Target, a DUF7700 domain-containing protein from Nocardiaceae: MLDDHVHPYRLGIPFDVMPVPVVPEHCVSLDAGPIRFTVESRTLTNDIMMRGLADAGMATPDPEYVASLDLDDSGMSLHVSGVADGLEYLRFDCFESEPHYHYIDHARGVNTVVRIDDVAEPDPAEWAIARMESRLPEMLEQAGASELAAVVRARWTEVEPAIAPVAELLRGNRR

Starting design, an 80-residue minibinder: MKRKKRGQLHLLVEAHNMIPELRKAESLEELEEKYRKQLEQLFGIFEAFEVDPESREKAMKIAEKIYRDVRAELERRLAQ

Predicted starting complex, target first:
Amino acid sequence: MLDDHVHPYRLGIPFDVMPVPVVPEHCVSLDAGPIRFTVESRTLTNDIMMRGLADAGMATPDPEYVASLDLDDSGMSLHVSGVADGLEYLRFDCFESEPHYHYIDHARGVNTVVRIDDVAEPDPAEWAIARMESRLPEMLEQAGASELAAVVRARWTEVEPAIAPVAELLRGNRR
Amino acid sequence: MKRKKRGQLHLLVEAHNMIPELRKAESLEELEEKYRKQLEQLFGIFEAFEVDPESREKAMKIAEKIYRDVRAELERRLAQ
């Protein structure tokens, strides 16, 4: 059978639920024309995540199952939002154990989670910064934000200067 | 020797997602389709994050329990 022939793997895991909301007191934001960059320091334990999901109004499954999960991660998140609509389209969770990123497609109601290969990309924060420098419009298109991507291309001279200070925040706030 | 647990964040998110998504179903046929989609997401997590066998087994058991509970709720609602 040819199913194990070299086929492209699925890019990521599509979720029907949007990502866990930010913790505002752990965030620093910087507007750059059409884009708002937000850097957030995150701590991921079962209790912290359970509170965040409950505060977001999400149903809690069997508490015994949730308690059995071994969630212990931390790191910096980089969020990319549109200033005009206030919506988040990209999130780079540069976590210590399991770094990953999101394409957040609001029109389709899909949050696609993509693992960052930390063997090939051992510094997820630097990888995320490089993506902002060279691929931001294309990643916005992948997230379904083609109109915002076009605006970012047209106003790149307003966006690009913010990437360096955003990178300083992402690097300097690592714990 | 204890192995590092993988994919735990995503297992947490999927467990919270499954209940409200299945509850959107208005028929048993729609519930079966939504459950199949949720299992595809769960299997995707297992493979993408190389989830350990014990965590896979627990996640499957809870998925089945959630399905049974939601199905019972729906059957009661449809009987009214």
């Amino acid at each position: 059978m040819l199913d194990d022939h070299v086929h492209p793997y699925r890019l990521g895991i599509p979720f029907d639920v949007m990502p866990v909301p930010v913790v505002p007191e752990h965030c620093v934001s910087l507007d750059a024309g059409p884009i708002r960059f937000t850097v957030e320091s995150r701590t991921l334990t079962n209790d912290i995540m359970m509170r965040g999901l409950a505060d977001a109004g999400m149903a809690t499954p069997d508490p015994e199952y949730v308690a059995s999960l071994d969630l212990d991660d931390s790191g910096m998140s980089l969020h990319v939002s549109g200033v005009a609509d206030g919506l988040e389209y990209l999130r780079f969770d540069c976590f210590e154990s399991e770094p990953h990123y999101h394409y957040i497609d609001h029109a389709r109601g899909v949050n696609t989670v993509v693992r960052i290969d930390d063997v090939a990309e051992p510094d997820p924060a630097e990888w995320a910064i490089a993506r902002m420098e060279s691929r931001l419009p294309e990643m916005l298109e992948q997230a379904g934000a083609s109109e915002l991507a076009a605006v970012v291309r047209a106003r790149w001279t307003e966006v690009e200067p913010a990437i360096a200070p955003v990178a300083e925040l992402l690097r300097g706030n690592r714990r | 020797m204890k192995r590092k647990k993988r994919g735990q964040l995503h297992l947490l998110v999927e467990a919270h997602n499954m209940i409200p998504e299945l509850r959107k179903a208005e028929s048993l046929e729609e519930l079966e389709e939504k459950y199949r989609k949720q299992l595809e997401q769960l299997f995707g997590i297992f493979e993408a994050f190389e989830v350990d066998p014990e965590s896979r087994e627990k996640a499957m058991k809870i998925a089945e329990k959630i399905y049974r509970d939601v199905r019972a709720e729906l059957e009661r609602r449809l009987a009214q």

The binder's first helix lies along a largely hydrophobic target surface that includes Phe15, Met49, Leu53, Pro61 and Leu69. Its second helix meets target Ile13, Phe15 and Arg115, its third meets target Asp62 and Tyr65, and its N-terminal loop runs past target Asp70 and Glu98.

All structures here are computed, and every gain, loss or lack of change is an estimate rather than a measurement. Each mutant is made from the best binder so far, called the reference, and compared with it.

## Mutant 1: Lys58Arg, Ile62Glu

Both positions are in the third helix. Lys58 grazes target Tyr65 and Ser68, while Ile62 packs against target Asp62 and Tyr65. The modelled interface improves, and this mutant becomes the reference. Both new side chains rest on target Tyr65, and Glu62 hydrogen-bonds to the backbone of target Asp62. These contacts may outweigh the repulsion between the two acids, though neither mutation is tested alone.

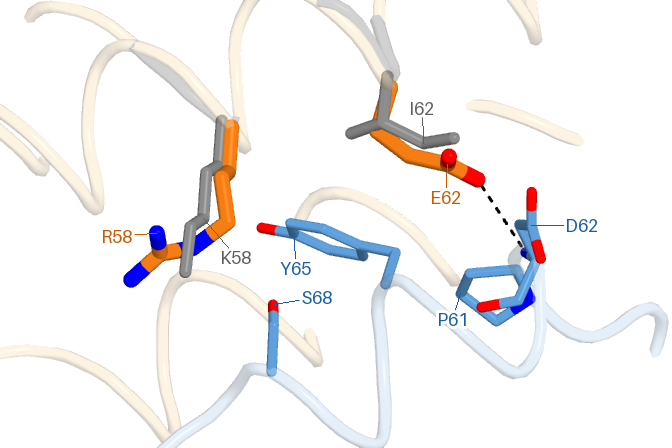
Ile62Glu and Lys58Arg near target Asp62, Tyr65 and Ser68, with old side chains gray, new ones orange and target residues blue. In every panel, a dashed line is a polar contact in that particular model; a bond that most other predictions lack is treated as absent in the text.

## Mutant 2: Ile45Tyr

Ile45, in the second helix, sits against target Phe15. The mutant is expected to be a much weaker binder. Tyrosine reaches target Ile13 as well, but binder Lys4 loses its hydrogen bonds to target Asp72 and Ser97. The larger ring may alter how the whole binder sits.

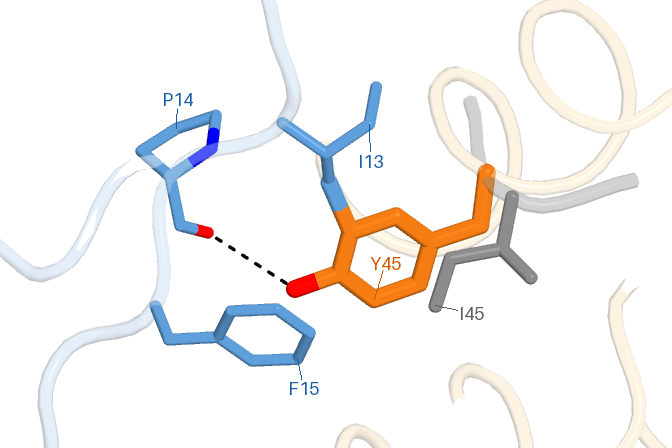
Ile45Tyr beside target Ile13, Pro14 and Phe15.

## Mutant 3: Leu9Ile, Phe43Arg, Lys65Met

Leu9, in the first helix, brushes target Leu44, Met49, Leu71 and His100. Phe43 has no lasting target contact, and Lys65 lies just within reach of target Asp62. The modelled interface deteriorates sharply. Ile9 packs against target Leu71 and the other two positions gain nothing, while binder Lys5 and Gln8 lose contacts with target Asp70. Removing Phe43 might also disturb the binder's own packing.

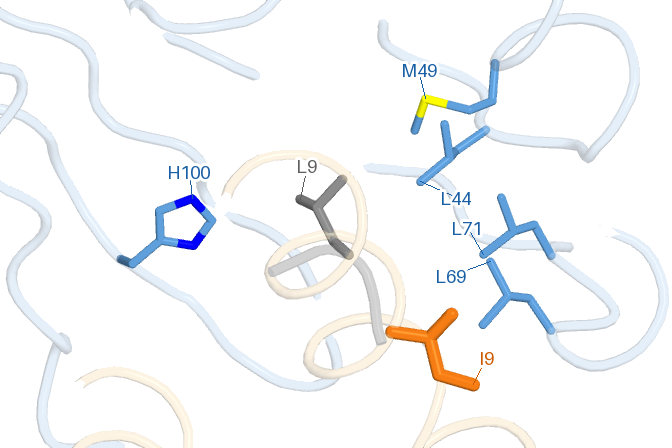
Leu9Ile among target Leu44, Met49, Leu71 and His100.

## Mutant 4: Lys4Arg, His16Phe, Ile19Ala

Lys4, in the loop, forms a salt bridge with target Asp72 and hydrogen bonds to its backbone and to target Ser97. In the first helix, His16 touches target Leu53 and Met58, and Ile19 touches target Ala59. A much weaker binder is expected. The pose shifts: Arg4 only skims target Glu98, Phe16 moves to target Tyr65, and Ala19 loses touch. Any of these losses could be responsible.

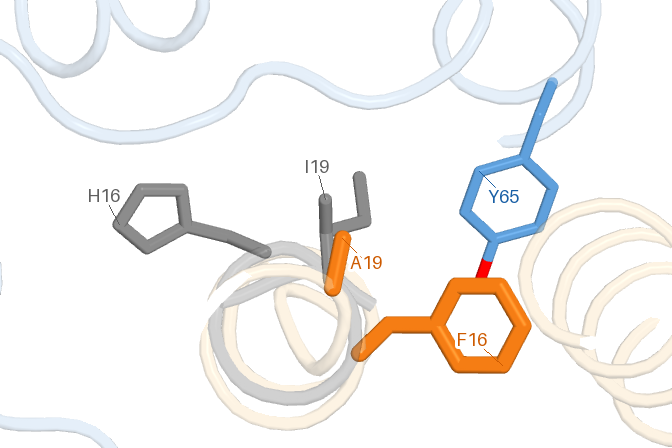
His16Phe and Ile19Ala with target Tyr65, the old binder overlaid on the new pose.

## Mutant 5: Leu9Asn, Gln41Tyr

Leu9 lightly touches the hydrophobic patch around target Leu71, and Gln41, in the second helix, lies against target Phe15. The modelled interface deteriorates greatly. Asn9 hydrogen-bonds to the backbone of target Leu69 and Tyr41 stays on target Phe15, but the binder shifts and its Lys4 loses the salt bridge to target Asp72. A polar group may suit the patch poorly, or tyrosine may be too large.

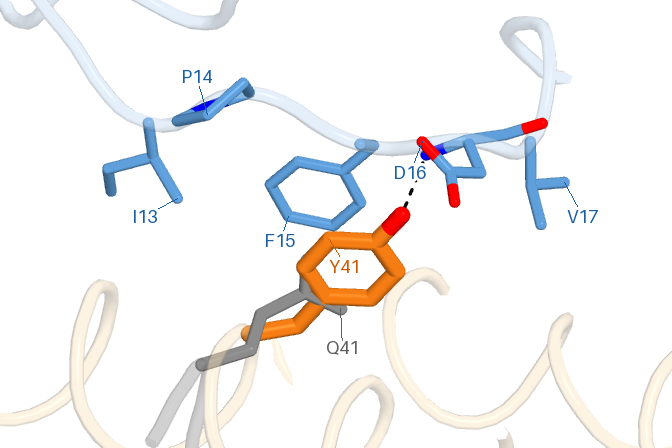
Gln41Tyr beside target Ile13, Phe15 and Val17.

## Mutant 6: Glu14Met, Phe49Arg

Glu14, in the first helix, makes marginal contact with target Phe15, while Phe49, in the second, packs against target Arg115. This mutant is expected to be a far weaker binder. It cannot be placed reliably on the target, so its contacts are unknown. One plausible cause is that a ring suited to lying against arginine gives way to a repelling positive charge.

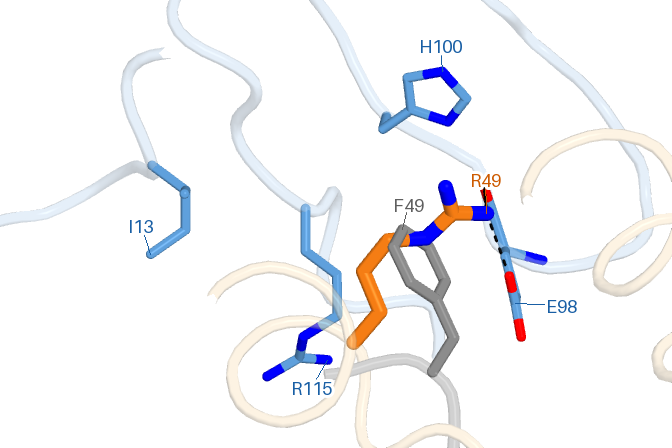
Phe49Arg with target Ile13, Glu98, His100 and Arg115.

## Mutant 7: Leu12Lys

Leu12, in the first helix, nestles among target Met49, Leu53, Pro61, Val66 and Leu69. The modelled interface deteriorates. Of those target residues, lysine keeps only Met49 and Leu69. It probably fills the hydrophobic pocket less well and pays for bringing a charge into it.

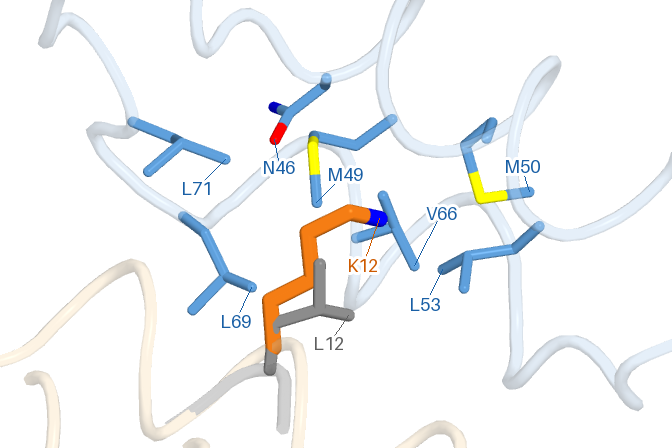
Leu12Lys among target Met49, Leu53, Val66 and Leu69.

## Mutant 8: Leu9Val, Gln41Tyr

Leu9 sits loosely near target Leu44 and Leu71, and Gln41 contacts target Phe15. The result is expected to be a much weaker binder. Val9 packs against both leucines and Tyr41 extends to target Val17, but binder Lys4 loses target Ser97. Tyr41 is a suspect because it appears here and in mutant 5, although both also replace Leu9.

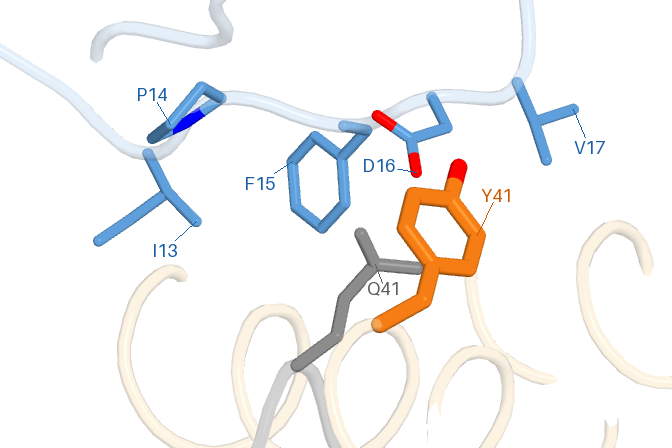
Gln41Tyr next to target Phe15, Asp16 and Val17.

## Mutant 9: Lys5Ala, Phe49Leu

Lys5, in the loop, touches target Asp70 and hydrogen-bonds to it through its own backbone. Phe49 rests on target Arg115. The modelled interface deteriorates severely, and no dependable pose emerges. Together with mutant 6, this suggests that position 49 needs its aromatic ring, though each case includes a second mutation.

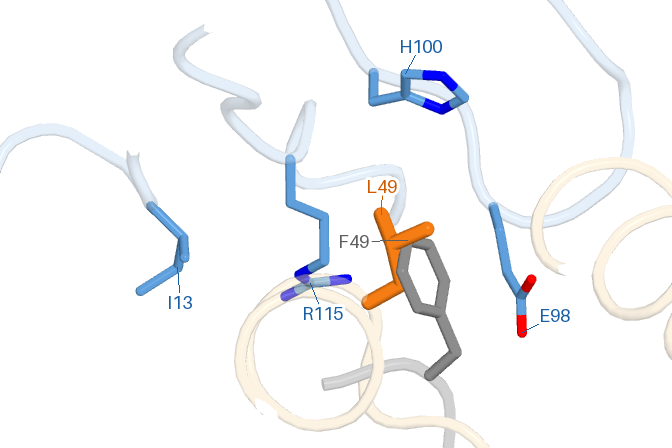
Phe49Leu near target Ile13, His100 and Arg115.

## Mutant 10: His16Phe, Asn17Tyr

His16 packs against target Leu53 and Met58, and its neighbour Asn17 against target Val17. A far weaker binder is expected. Phe16 turns to target Pro61 and Tyr65, while Tyr17 spreads over target Val17, Val20, Leu53 and Met58. As in mutant 4, phenylalanine leaves the histidine's site, which hints that it fits poorly there.

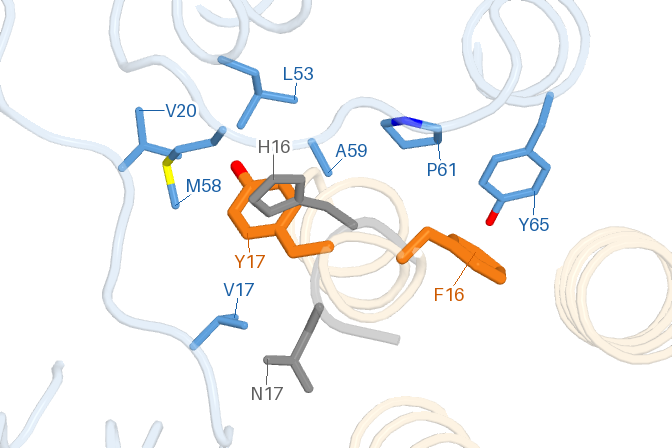
Asn17Tyr and His16Phe with target Val17, Leu53, Met58, Pro61 and Tyr65.

## Mutant 11: Leu12Ile, Glu62Ile

Leu12 fills the pocket around target Met49 and Leu53, and Glu62 hydrogen-bonds to the backbone of target Asp62. The modelled interface deteriorates. Ile12 gains target Leu71 but loses target Leu53, Pro61 and Val66. Ile62, the starting residue, still packs against target Tyr65 but cannot make the hydrogen bond. Either loss could matter.

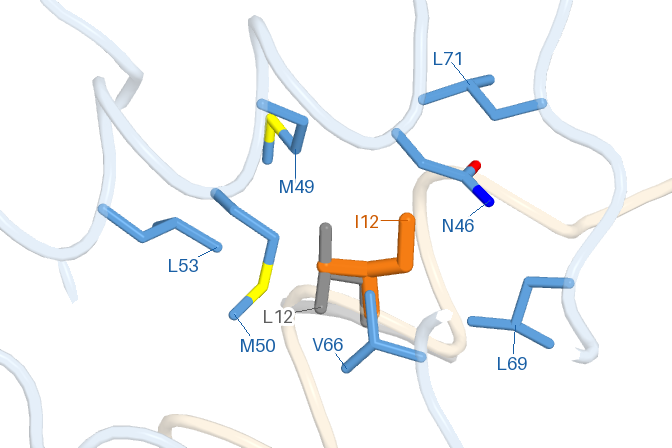
Leu12Ile among target Met49, Leu53, Leu69 and Leu71.

## Mutant 12: Glu47Met

Glu47, in the second helix, has no persistent contact with the target. The modelled interface is essentially unchanged, and the reference stays. Methionine finds no partner either, so the position probably contributes little.

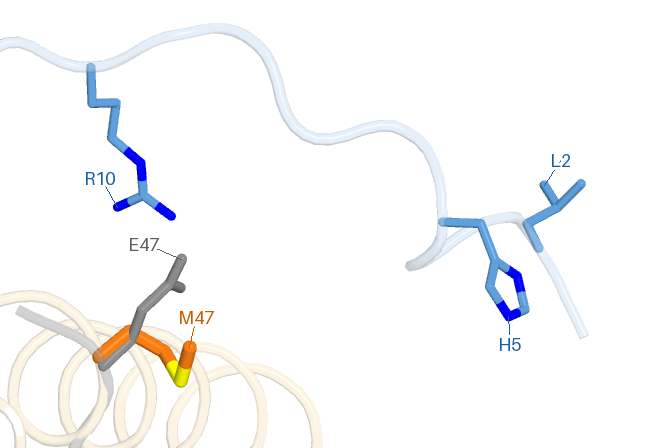
Glu47Met with target Leu2, His5 and Arg10.

## Mutant 13: Arg6Asn, Lys37Gln

Arg6, in the loop, sits near the like-charged target Arg115. Lys37, in the second helix, forms a salt bridge with target Asp16. The mutant is expected to be a weaker binder. Asn6 only brushes target Glu98, Gln37 loses contact, and binder Lys4 gives up its salt bridge to target Asp72. The lost ion pairs seem to cost more than relieving the repulsion gains.

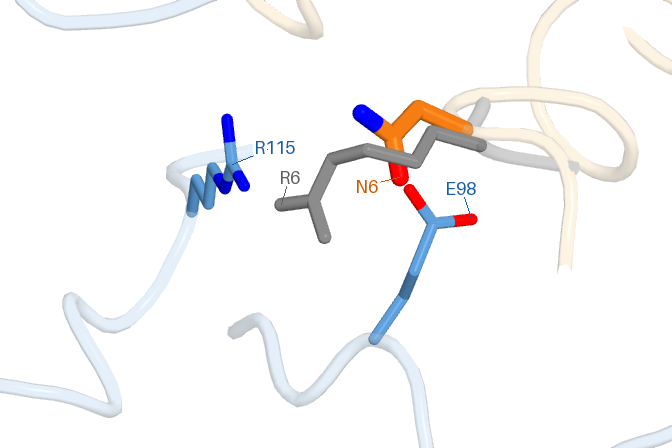
Arg6Asn near target Glu98 and Arg115.

## Mutant 14: Leu12Ile, Glu14Phe

Leu12 occupies the hydrophobic pocket, while Glu14 grazes target Phe15. The modelled interface holds about level, and neither mutation is kept. Ile12 contacts target Met49, Val66, Leu69 and Leu71, and Phe14 makes no stable contact. Isoleucine thus seems tolerated, which points tentatively to Glu62Ile as the cost in mutant 11.

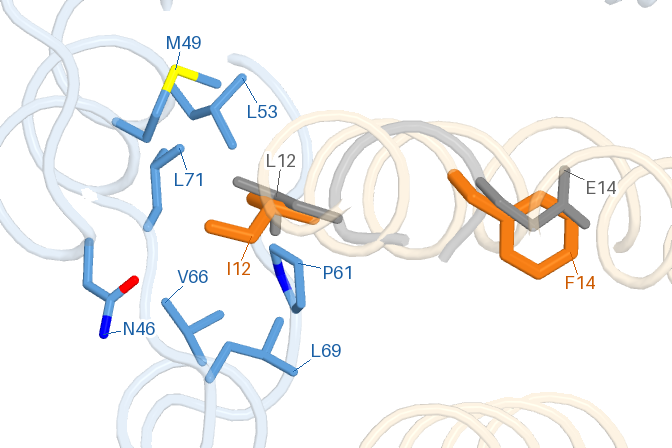
Leu12Ile and Glu14Phe, with target Met49, Val66, Leu69 and Leu71.

## Mutant 15: His10Met

His10, in the first helix, packs against target His100. This mutant is expected to be a stronger binder and becomes the reference. Met10 lies against target Phe15 and Val113 instead. Its flexible, nonpolar side chain probably suits these hydrophobic strand residues better than a polar ring does.

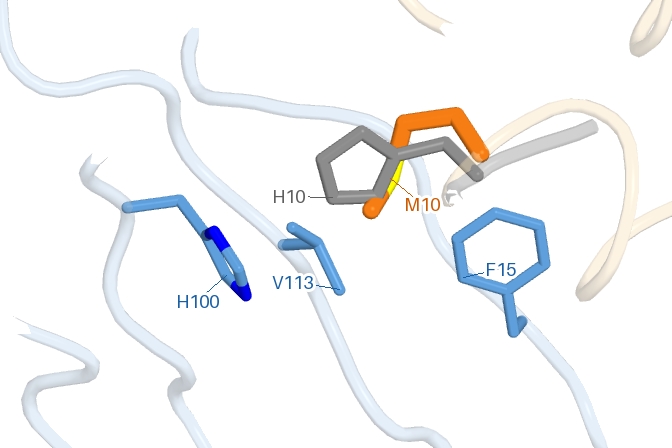
His10Met among target Phe15, His100 and Val113.

## Mutant 16: His16Ser, Pro20Gln, Glu21Met

His16 now touches target Val17, Leu53, Met58 and Ala59, hydrogen-bonding to the last one's backbone. Pro20 skims target Val17 and Ala59, and Glu21 lies against target Asp16. The modelled interface improves, and all three mutations are carried forward. Ser16 keeps the hydrogen bond, Gln20 packs against target Ala59, and Met21 contacts target Asp16, to which binder Asn17 now hydrogen-bonds. Removing a clash of negative charges may help, as may freeing the helix of a proline, but the effects cannot be separated.

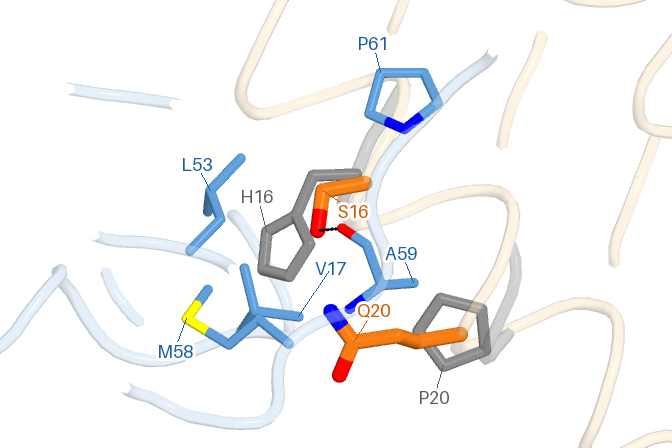
His16Ser and Pro20Gln near target Val17, Leu53 and Ala59.

## Mutant 17: Ala15Gly, Gln41His, Ala59Gly

Binder Ala15 touches target Pro61, and binder Ala59 just reaches target Tyr65. Gln41 packs against target Ile13 and Pro14, hydrogen-bonding to the proline's backbone. Predicted binding is about the same, so the reference stands. Gly15 loosens its contact and Gly59 remains marginal, while His41 keeps the hydrogen bond and adds target Phe15. Small gains and losses may cancel.

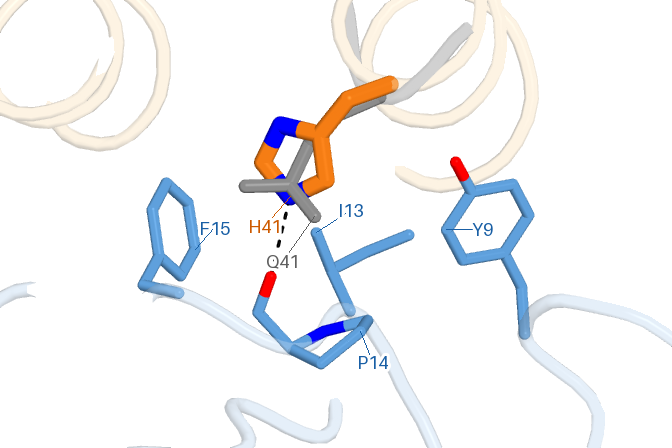
Gln41His beside target Ile13, Pro14 and Phe15.

## Mutant 18: Glu40Gln

Glu40, in the second helix, rests against target Leu2. The modelled interface hardly changes, and the mutation is not kept. Glutamine drops the contact, which suggests it is dispensable.

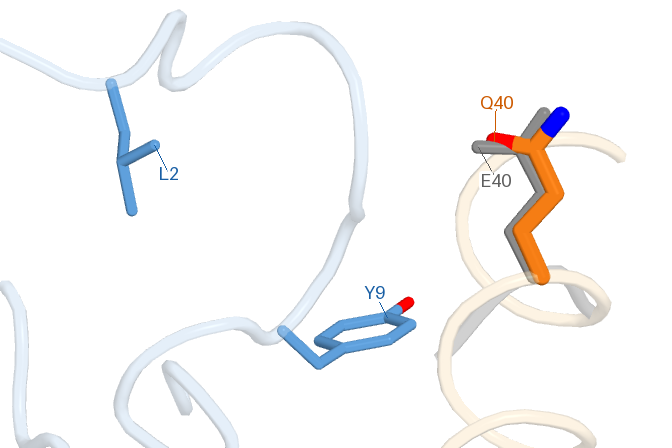
Glu40Gln with target Leu2 and Tyr9.

## The final design and what the target favors

The best design overall is mutant 16: MKRKKRGQLMLLVEASNMIQMLRKAESLEELEEKYRKQLEQLFGIFEAFEVDPESRERAMKEAEKIYRDVRAELERRLAQ

It carries His10Met, His16Ser, Pro20Gln, Glu21Met, Lys58Arg and Ile62Glu. It is expected to be a much stronger binder than the starting design, and its interface is predicted with confidence.

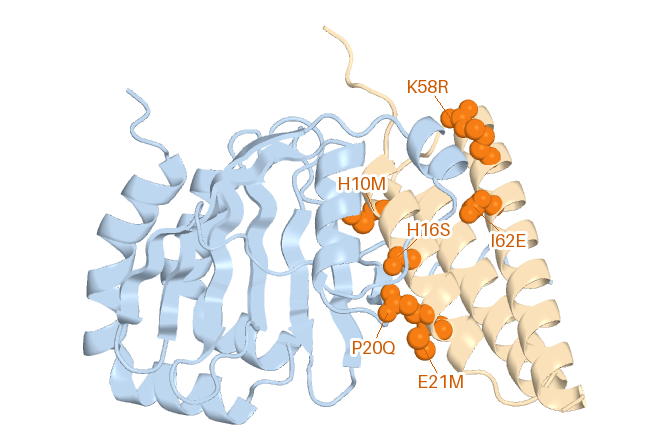
The final complex, with the target pale blue, the binder pale orange and side chains that differ from the start as orange spheres.

The predictions favor a first helix with nonpolar side chains at its centre: leucine or perhaps isoleucine at binder position 12 for the pocket at target Met49 and Leu69, and methionine at 10 for target Phe15 and Val113. Further along, they favor a small hydrogen-bonding residue at binder position 16 and an uncharged one at 21, facing target Asp16, though these changes arrive together.

Around that core, the models favor keeping binder Ile45 on target Phe15, Phe49 on target Arg115, and glutamine or histidine at 41 for the backbone of target Pro14. Binder Lys4 pairs with target Asp72, while binder Arg58 and Glu62 hydrogen-bond to target Ser68 and the Asp62 backbone. Binder positions 40 and 47 appear tolerant.

The clearest things to avoid are lysine at binder position 12 and tyrosine at 45. Evidence from combined mutations also argues against replacing binder Leu9 or Phe49, and against phenylalanine at 16 or tyrosine at 41, even where a large ring adds contacts.